# An antibody Fv against NPr

A phenylalanine sits just past the end of a helix on the bacterial phosphocarrier protein NPr, with small nonpolar residues and several acidic side chains around it. This is the surface our antibody Fv faces. Every structure here, and every rise or fall in binding, comes from computation and has not been checked by measurement.

The target: MSESVTRHFEIVNEKGLHARASAKFVEVVEAFDASAEVSRDGMSTGGDSIMGLLMLAAGKGSSIEVETSGPDAVALADALEKLVADRFGEDM

The starting binder: VH: DVQLQESGPSLVKPSQTLSLTCSVTGDSITGSRSSWIRKFPGNRLEYMGYVRDEGRIYYNPSLKSRISITRDTSKNQYYLDLNSVTTEDTATYYCANGVSYYWGQGTLVTVSA VL: DIVLTQSPATLSVTPGNSVSLSCRASQSVFIILHWYQQKSHESPRLLIKYVSTLASGIPSRFRGRGRGTRFRLSINSVETEDFGMYFCQQLLKPPYTFGGGTKLEIK

This is the structural model for those sequences.
Amino acid sequence: MSESVTRHFEIVNEKGLHARASAKFVEVVEAFDASAEVSRDGMSTGGDSIMGLLMLAAGKGSSIEVETSGPDAVALADALEKLVADRFGEDM
Amino acid sequence: DVQLQESGPSLVKPSQTLSLTCSVTGDSITGSRSSWIRKFPGNRLEYMGYVRDEGRIYYNPSLKSRISITRDTSKNQYYLDLNSVTTEDTATYYCANGVSYYWGQGTLVTVSA
Amino acid sequence: DIVLTQSPATLSVTPGNSVSLSCRASQSVFIILHWYQQKSHESPRLLIKYVSTLASGIPSRFRGRGRGTRFRLSINSVETEDFGMYFCQQLLKPPYTFGGGTKLEIK
Repeated sequence: MSESVTRHFEIVNEKGLHARASAKFVEVVEAFDASAEVSRDGMSTGGDSIMGLLMLAAGKGSSIEVETSGPDAVALADALEKLVADRFGEDM
Repeated sequence: DVQLQESGPSLVKPSQTLSLTCSVTGDSITGSRSSWIRKFPGNRLEYMGYVRDEGRIYYNPSLKSRISITRDTSKNQYYLDLNSVTTEDTATYYCANGVSYYWGQGTLVTVSA
Repeated sequence: DIVLTQSPATLSVTPGNSVSLSCRASQSVFIILHWYQQKSHESPRLLIKYVSTLASGIPSRFRGRGRGTRFRLSINSVETEDFGMYFCQQLLKPPYTFGGGTKLEIK
């Protein structure tokens, strides 16, 4: 119930964690019975905040730290890893 | 073991409000989604909506302002109110918890004059 | 609305054989797709969450795969308790929707 998982994801899409990518990230987070906290360079935000994710300014090649928690924490972490690796569904 | 049990009337007249209760045992409803799903004759399932922590709610747009889902965490119960029912609301109603890990046994509600 | 189309509508199989059930989405649902089983006179139960993760207590003969718009549920060596209805559900984009179901029945 109180499971927590921490992972690091490298941003690989050309535009990085921009508005559309951040919206997709939030959409995925909200599909799970879990929550996410996302951090970069000492700044952190909820994975349910598009504005918070944008403020991280995570460009291609940068790394974000994602901590998931809740009943589906592991499943959410796996899904977010796939989403980031798949360039948020972008061609580049 | 988490168990969910629906309760309420099995017959409701058109234009009335359908009110159902989901009683949950074996775990707290806090920290999860408290959902209602219905199955029409002919095996069509419809996700009606949920309530979750901090008052966060989702309602299926097809039900518009007719639906209300609320909960009472002190009783570990949550509720469905569906206003202005018609015969098209005849269905088996299920409550479900989380990413639908657990479903109640379902209760058939018939809307008939 | 995202329409989930399940095929075939009915699948007849002799116990011991393997089967595969299809669910196709009208738009991408990424991996946010779940499979449920409903036997006669029972409630639905979750079989597989998020395409491929078995729910607790579900035997390993059940397997899910797919991404985006095309998903499959496989049952390796069907057992008599497996007969019933199977539904897919997407929970990514409101309104959340279910497929029309596949009935698995004894041949």

Binder residues carry HC or LC, for heavy or light chain, and all others belong to the target. Numbering is sequential along each chain. Each mutant is made from, and compared with, the best design so far, which we call the parent sequence.

At the outset, LC Phe30 lies across Val28, Ala79, Lys82 and Leu83 on the target's helices, while LC Ile32 and LC Tyr50 meet Phe32. HC Arg33 hydrogen-bonds to the backbone of Glu30, and HC Tyr101 to Asp72.

## The helical face and its edges

Would LC phenylalanine 30 to leucine, with LC tyrosine 50 to phenylalanine, be a gain or a loss for binding?

Prediction: a large loss. The mutant cannot be placed reliably, so we have only the old contacts to reason from. Leucine offers the helices less surface than the ring did, and phenylalanine lacks the hydroxyl that bonded to Asp72. Either could matter.

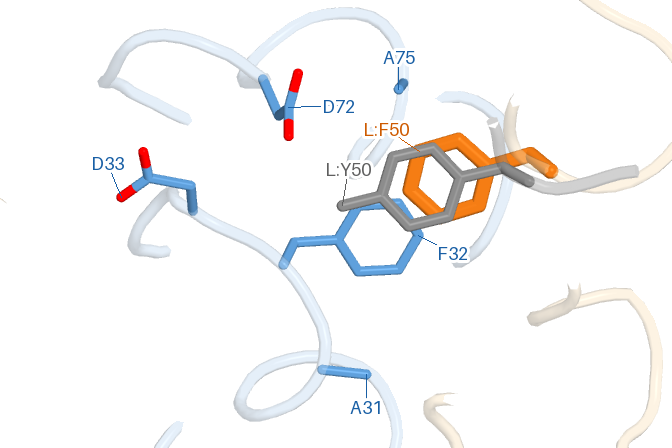
LC tyrosine 50 to phenylalanine near Phe32, Asp72 and Ala75, overlaid on the parent's pose, with the old side chain gray, the new one orange and target residues blue. The close-ups each come from a single predicted structure, whose polar contacts are dashed; a bond that most other predictions lack is treated as absent in the text.

True or false: LC tyrosine 50 to lysine, with LC leucine 92 to isoleucine, would boost affinity?

Prediction: false; affinity falls sharply. LC Lys50 still touches Phe32 and bonds to the Ala31 backbone, but gives up Ala75 and Asp72. A flexible chain is probably a poor substitute for a ring here. LC Ile92 keeps Glu27 and Val28, though neighboring LC Lys93 loses its salt bridge to Glu27.

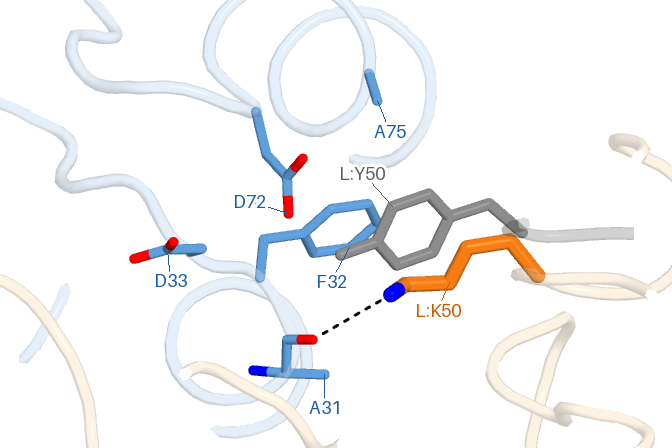
LC tyrosine 50 to lysine, with Ala31, Phe32, Asp72 and Ala75.

Does the mutant with HC valine 99 to proline and LC leucine 92 to tyrosine hold the target more tightly?

Prediction: seemingly not; its grip loosens greatly. Proline rests against Asp33 as valine did, though it may constrain CDR-H3. LC Tyr92 keeps Val28 but leaves Glu27, and the LC Lys93 salt bridge breaks again.

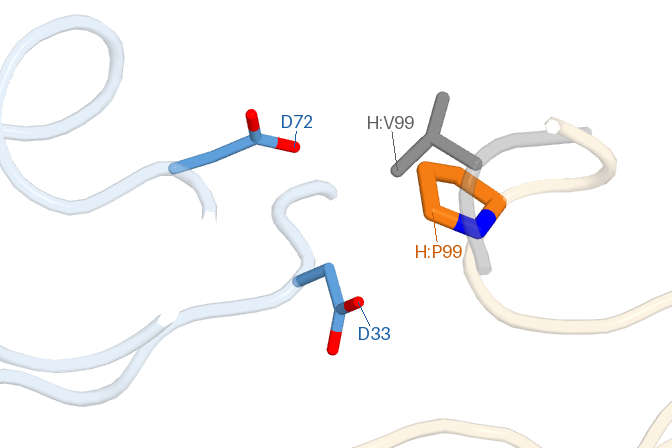
HC valine 99 to proline, beside Asp33 and Asp72.

With LC valine 51 to alanine and LC lysine 93 to valine, does the binder hold on as well as before?

Prediction: yes, about as well, and the parent sequence stays. LC position 51 has no lasting contact either way. LC Val93 only grazes Glu27, so the salt bridge looks dispensable, and its loss probably does not explain the previous two results.

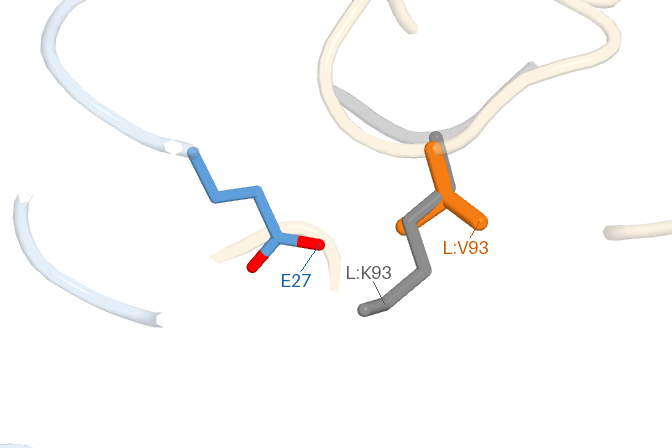
LC lysine 93 to valine, beside Glu27.

## Around the Phe32 and Pro71 loops

Does HC serine 32 to lysine, with HC arginine 56 to lysine, gain or lose affinity?

Prediction: it gains affinity, and becomes the parent sequence. The serine only brushed Asp33, whereas the longer lysine lies against Pro71. HC position 56 goes from a glancing touch on Glu30 to no stable contact. The Pro71 contact is the likelier source of the gain, which comes even though LC Lys49 and LC Tyr50 lose their polar links to Asp72.

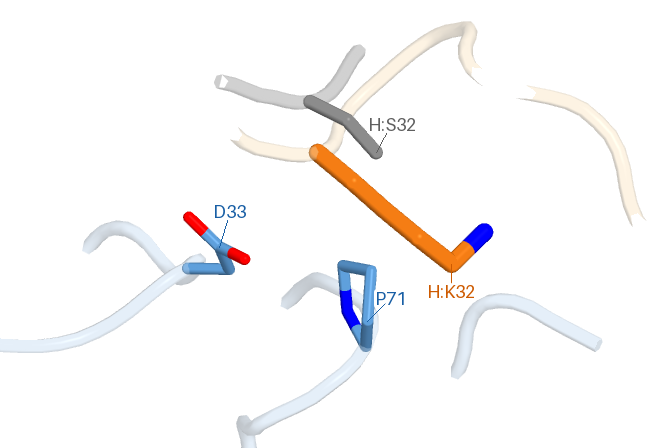
HC serine 32 to lysine, with Asp33 and Pro71.

What would you expect from HC tyrosine 101 to arginine together with LC isoleucine 31 to tryptophan?

Prediction: much weaker binding, with no dependable pose. HC Tyr101 both leaned on Asp72 and hydrogen-bonded to it, a fit that an opposite charge need not reproduce. Tryptophan may also be too bulky where LC Ile31 met Ala79.

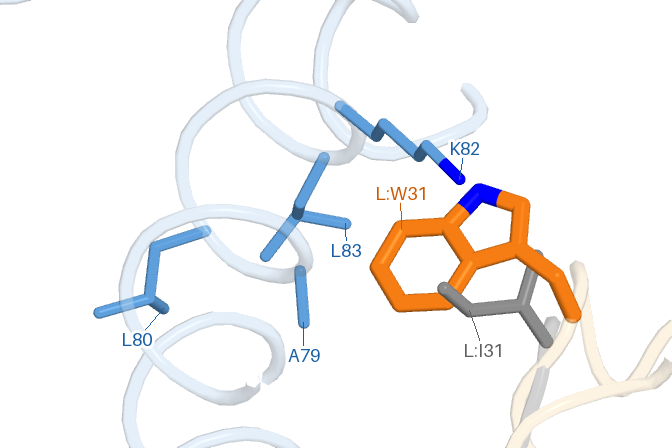
LC isoleucine 31 to tryptophan, near Ala79, Lys82 and Leu83.

Would HC lysine 32 to tyrosine, with HC arginine 33 to alanine, be a gain or a loss?

Prediction: a large loss, and the complex is too uncertain to read. In the parent, HC Arg33 bonds to the Glu30 backbone and forms a salt bridge with Asp33. Alanine's methyl can do neither, which plausibly removes an anchor, although the lysine against Pro71 is replaced too.

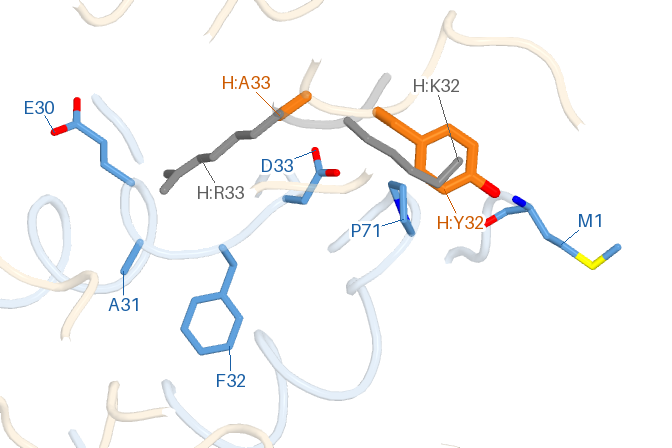
HC arginine 33 to alanine and HC lysine 32 to tyrosine, with Glu30, Asp33 and Pro71.

True or false: HC threonine 30 to isoleucine, with HC valine 99 to asparagine, would boost affinity?

Prediction: true, affinity goes up, and both mutations are carried forward. HC position 30 makes no firm contact before or after. HC Val99 had a main-chain hydrogen bond to Asp33; asparagine instead bonds to the backbone of Ala31. Carbonyls at a helix end often lack partners, so an amide donor may suit this spot.

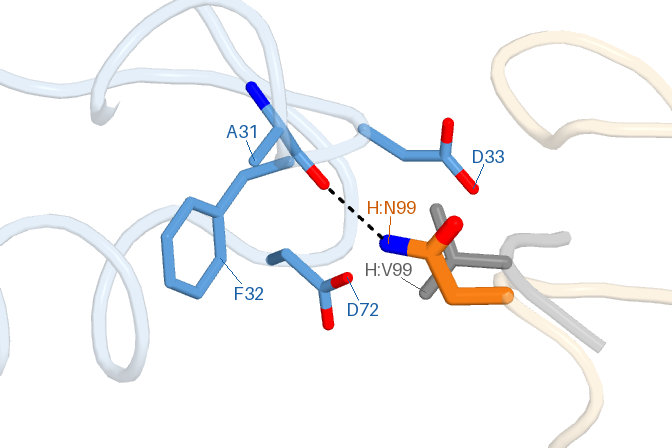
HC valine 99 to asparagine, with Ala31, Phe32 and Asp33.

Does the mutant with LC valine 51 to alanine and LC tyrosine 96 to arginine hold on more tightly?

Prediction: seemingly yes, and it becomes the parent sequence. LC Ala51 still stays clear of the target. LC Tyr96 did too, but arginine reaches the Ala31 backbone, making it the more probable contributor. Elsewhere, HC Arg33 adds a bond to the Phe32 backbone, LC Tyr50 recovers its bond to Asp72, and LC Arg67 in the framework meets Asp86.

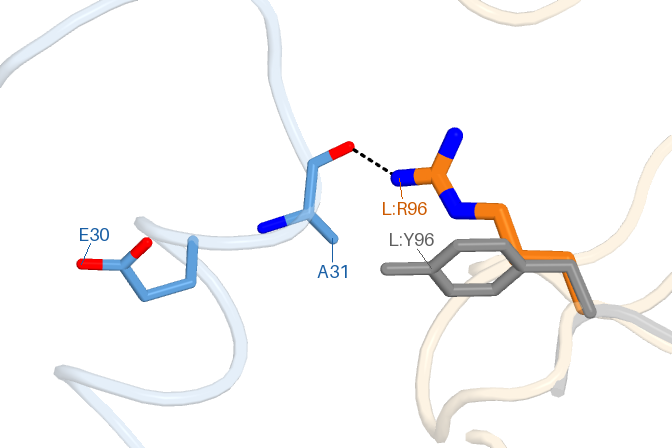
LC tyrosine 96 to arginine, with Glu30 and Ala31.

## Val28, Ala79 and their neighbors

With HC lysine 32 to leucine and LC leucine 92 to tyrosine, does the binder hold on as well as before?

Prediction: no, far less well. HC Leu32 still touches Pro71 but carries no charge. LC Tyr92 hydrogen-bonds to Glu27 and leaves Val28, and LC Arg67 slips off Asp86. Both mutants with this tyrosine keep only part of leucine's footprint, which suggests the ring fits poorly.

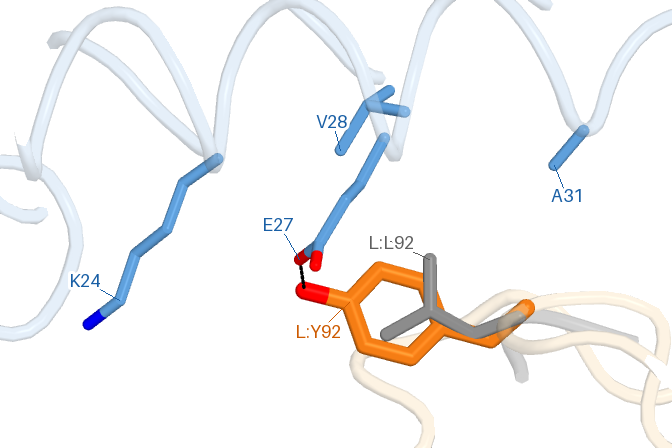
LC leucine 92 to tyrosine, with Glu27, Val28 and Ala31.

Does LC isoleucine 31 to tyrosine, with LC leucine 92 to valine, gain or lose affinity?

Prediction: it loses affinity. LC Tyr31 keeps Ala79, bonds to its backbone and adds Lys82, but the shorter LC Val92 no longer reaches Val28. HC Tyr101 also stops leaning on Asp72. New polar links form elsewhere, yet they apparently do not make up for the lost packing.

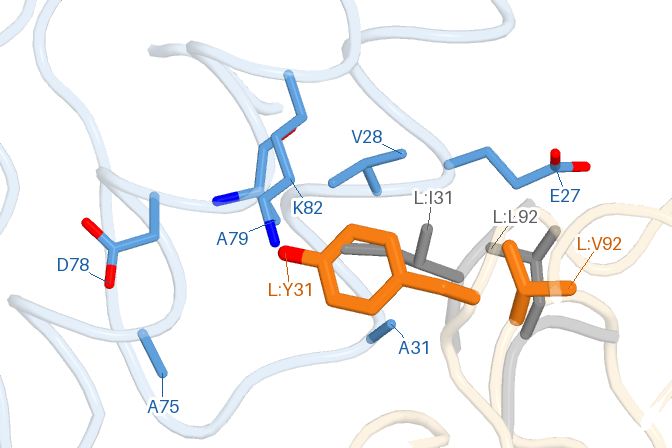
LC isoleucine 31 to tyrosine and LC leucine 92 to valine, with Glu27, Val28, Ala79 and Lys82.

What would you expect from LC phenylalanine 30 to asparagine together with LC lysine 93 to proline?

Prediction: much weaker binding. LC Asn30 bonds to the Ala79 backbone but abandons Val28, Lys82 and Leu83, and a small amide is poor cover for that greasy patch. LC Arg67 leaves Asp86 and ends up near the like-charged Lys82. LC Pro93 loses the Glu27 salt bridge, as valine did without apparent cost, but proline may also distort the loop.

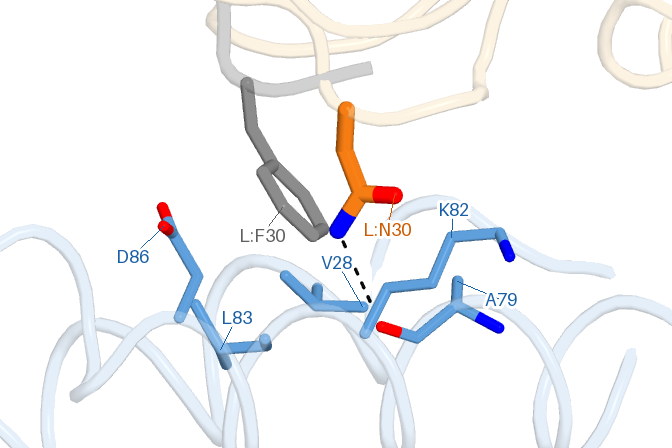
LC phenylalanine 30 to asparagine, with Val28, Ala79, Lys82 and Leu83.

## Beside Asp33 and Asp72

Would HC isoleucine 30 to asparagine, with HC asparagine 99 to aspartate, be a gain or a loss?

Prediction: a large loss. HC position 30 gives up only a faint touch on Pro71. HC Asp99 trades the Ala31 backbone bond for one to the Asp33 backbone, and brings a negative charge close to Asp72. Aspartate has nearly the shape of asparagine, so repulsion and the missing side-chain donor are reasonable suspects.

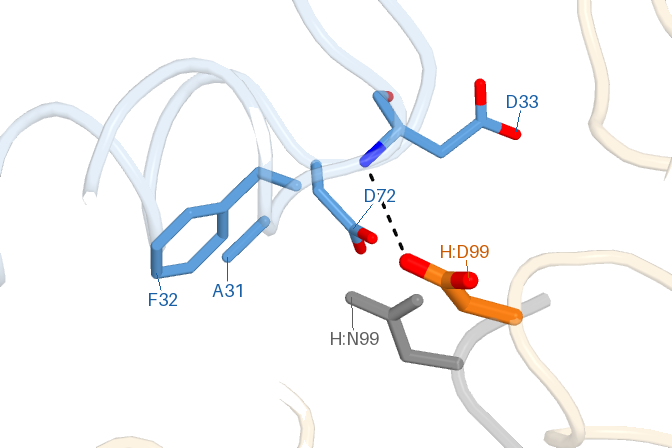
HC asparagine 99 to aspartate, with Ala31, Asp33 and Asp72.

True or false: HC arginine 52 to phenylalanine, with LC tyrosine 50 to tryptophan, would boost affinity?

Prediction: false; affinity stays about level, and the parent sequence is kept. HC Phe52 settles against Asp33, which the arginine only skimmed. LC Trp50 preserves the contacts with Phe32 and Ala75 but drops the bond to Asp72, which HC Asn99 picks up. The ring at LC position 50 may therefore matter more than the hydroxyl.

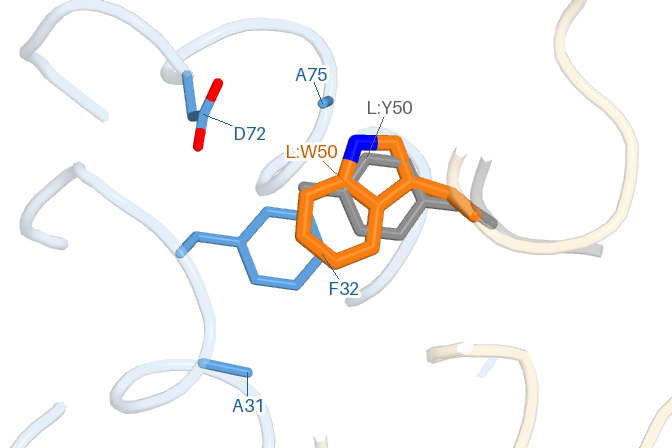
LC tyrosine 50 to tryptophan, with Phe32, Asp72 and Ala75.

## Pro71 and the Leu83 patch

Does the mutant with HC glycine 31 to serine and LC phenylalanine 30 to valine hold on more tightly?

Prediction: seemingly not; its grip loosens. HC Ser31 makes firmer contact with Pro71 than glycine did, but LC Val30 retains only Leu83, and LC Tyr50 loses its bond to Asp72. Valine is hydrophobic, yet seems too short to bridge the helices.

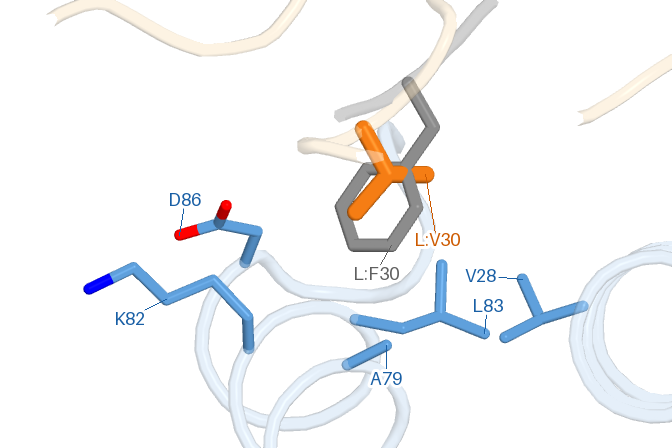
LC phenylalanine 30 to valine, with Val28, Lys82 and Leu83.

With HC lysine 32 to glutamine and HC glycine 98 to leucine, does the binder hold on as well as before?

Prediction: no, far less well. Glutamine loses Pro71, and leucine finds no partner where glycine skimmed Asp33. HC Arg33 loses hydrogen bonds to Phe32 and Asp33, and HC Tyr101 no longer rests against Asp72. Replacing glycine may reshape CDR-H3 and disturb its neighbors.

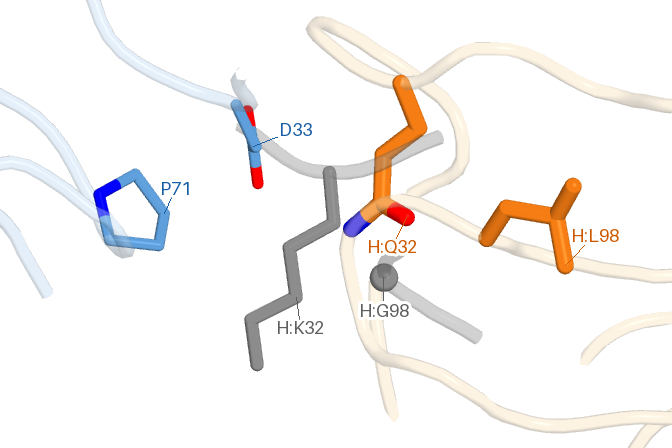
HC lysine 32 to glutamine and HC glycine 98 to leucine, with Asp33 and Pro71.

Does HC lysine 32 to serine, with HC tyrosine 58 to aspartate, gain or lose affinity?

Prediction: it loses affinity. Back to serine, HC position 32 hardly reaches Pro71, and HC Arg33 loses its main-chain bond to Asp33. This fits the earlier gain with lysine. HC position 58 has no lasting contact in either form, though an added negative charge could be unwelcome facing an acidic site.

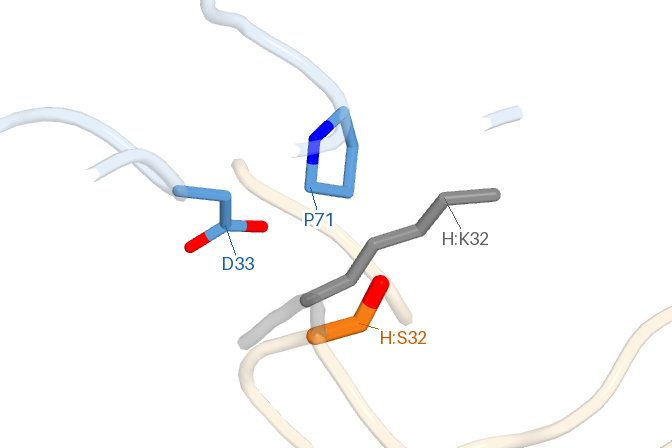
HC lysine 32 to serine, with Asp33 and Pro71.

What would you expect from HC lysine 32 to tyrosine together with LC phenylalanine 30 to alanine?

Prediction: much weaker binding. HC Tyr32 keeps Pro71, but HC Arg33 loses its salt bridge to Asp33. LC Ala30 falls short of the target altogether, and LC Ile31 and LC Arg67 come away from Ala79 and Asp86. Removing the ring probably unseats this side of the interface.

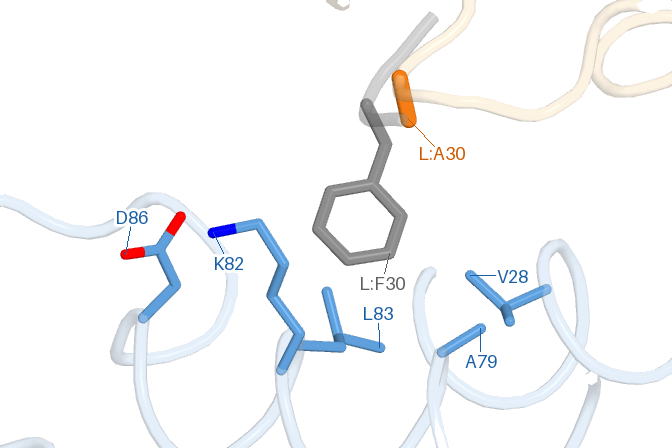
LC phenylalanine 30 to alanine, with Val28, Ala79, Lys82 and Leu83.

## The whole interface

The best design is the last parent sequence, with HC Ile30, HC Lys32, HC Lys56, HC Asn99, LC Ala51 and LC Arg96. It is predicted to bind far better than the starting design, and its interface is modelled with confidence.

Its sequence: VH: DVQLQESGPSLVKPSQTLSLTCSVTGDSIIGKRSSWIRKFPGNRLEYMGYVRDEGKIYYNPSLKSRISITRDTSKNQYYLDLNSVTTEDTATYYCANGNSYYWGQGTLVTVSA VL: DIVLTQSPATLSVTPGNSVSLSCRASQSVFIILHWYQQKSHESPRLLIKYASTLASGIPSRFRGRGRGTRFRLSINSVETEDFGMYFCQQLLKPPRTFGGGTKLEIK

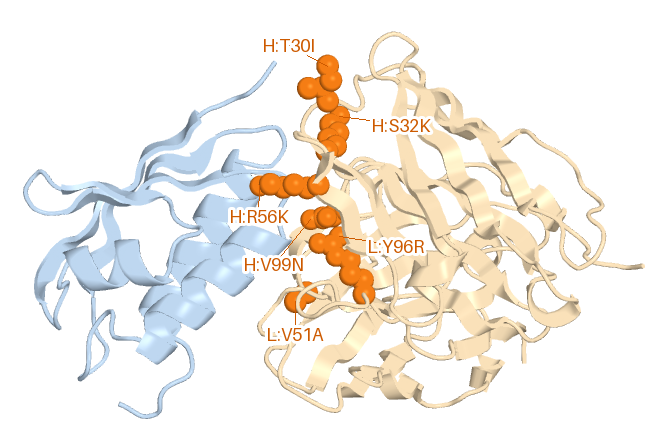
The final complex, with the target pale blue, the binder pale orange and side chains that differ from the start as orange spheres.

What does NPr want from a binder? Mutations always came in pairs, so the role of any one position is an inference. On the helices, the predictions favor well-fitted nonpolar side chains: phenylalanine at LC position 30 across Val28, Lys82 and Leu83, leucine at LC position 92 against Glu27 and Val28, and isoleucine at LC position 31 on Ala79. Over Phe32 and Ala75, they favor tyrosine or tryptophan at LC position 50.

Around the helix end, they favor hydrogen-bond donors: HC Arg33 for the Glu30 and Phe32 backbone and the Asp33 charge, HC Asn99 and LC Arg96 for the Ala31 backbone, and HC Tyr101 for nearby Asp72. At HC position 32 they favor lysine, perhaps for its charge as well as its reach, since mutants with leucine or tyrosine touch Pro71 and still fare badly.

The predictions argue against shrinking LC Phe30, replacing LC Leu92 or HC Arg33, adding bulk at LC position 31 or HC position 98, and placing an acid beside Asp72. They also warn against trading nonpolar packing for a new hydrogen bond, which accompanies weaker modelled binding again and again on these helices.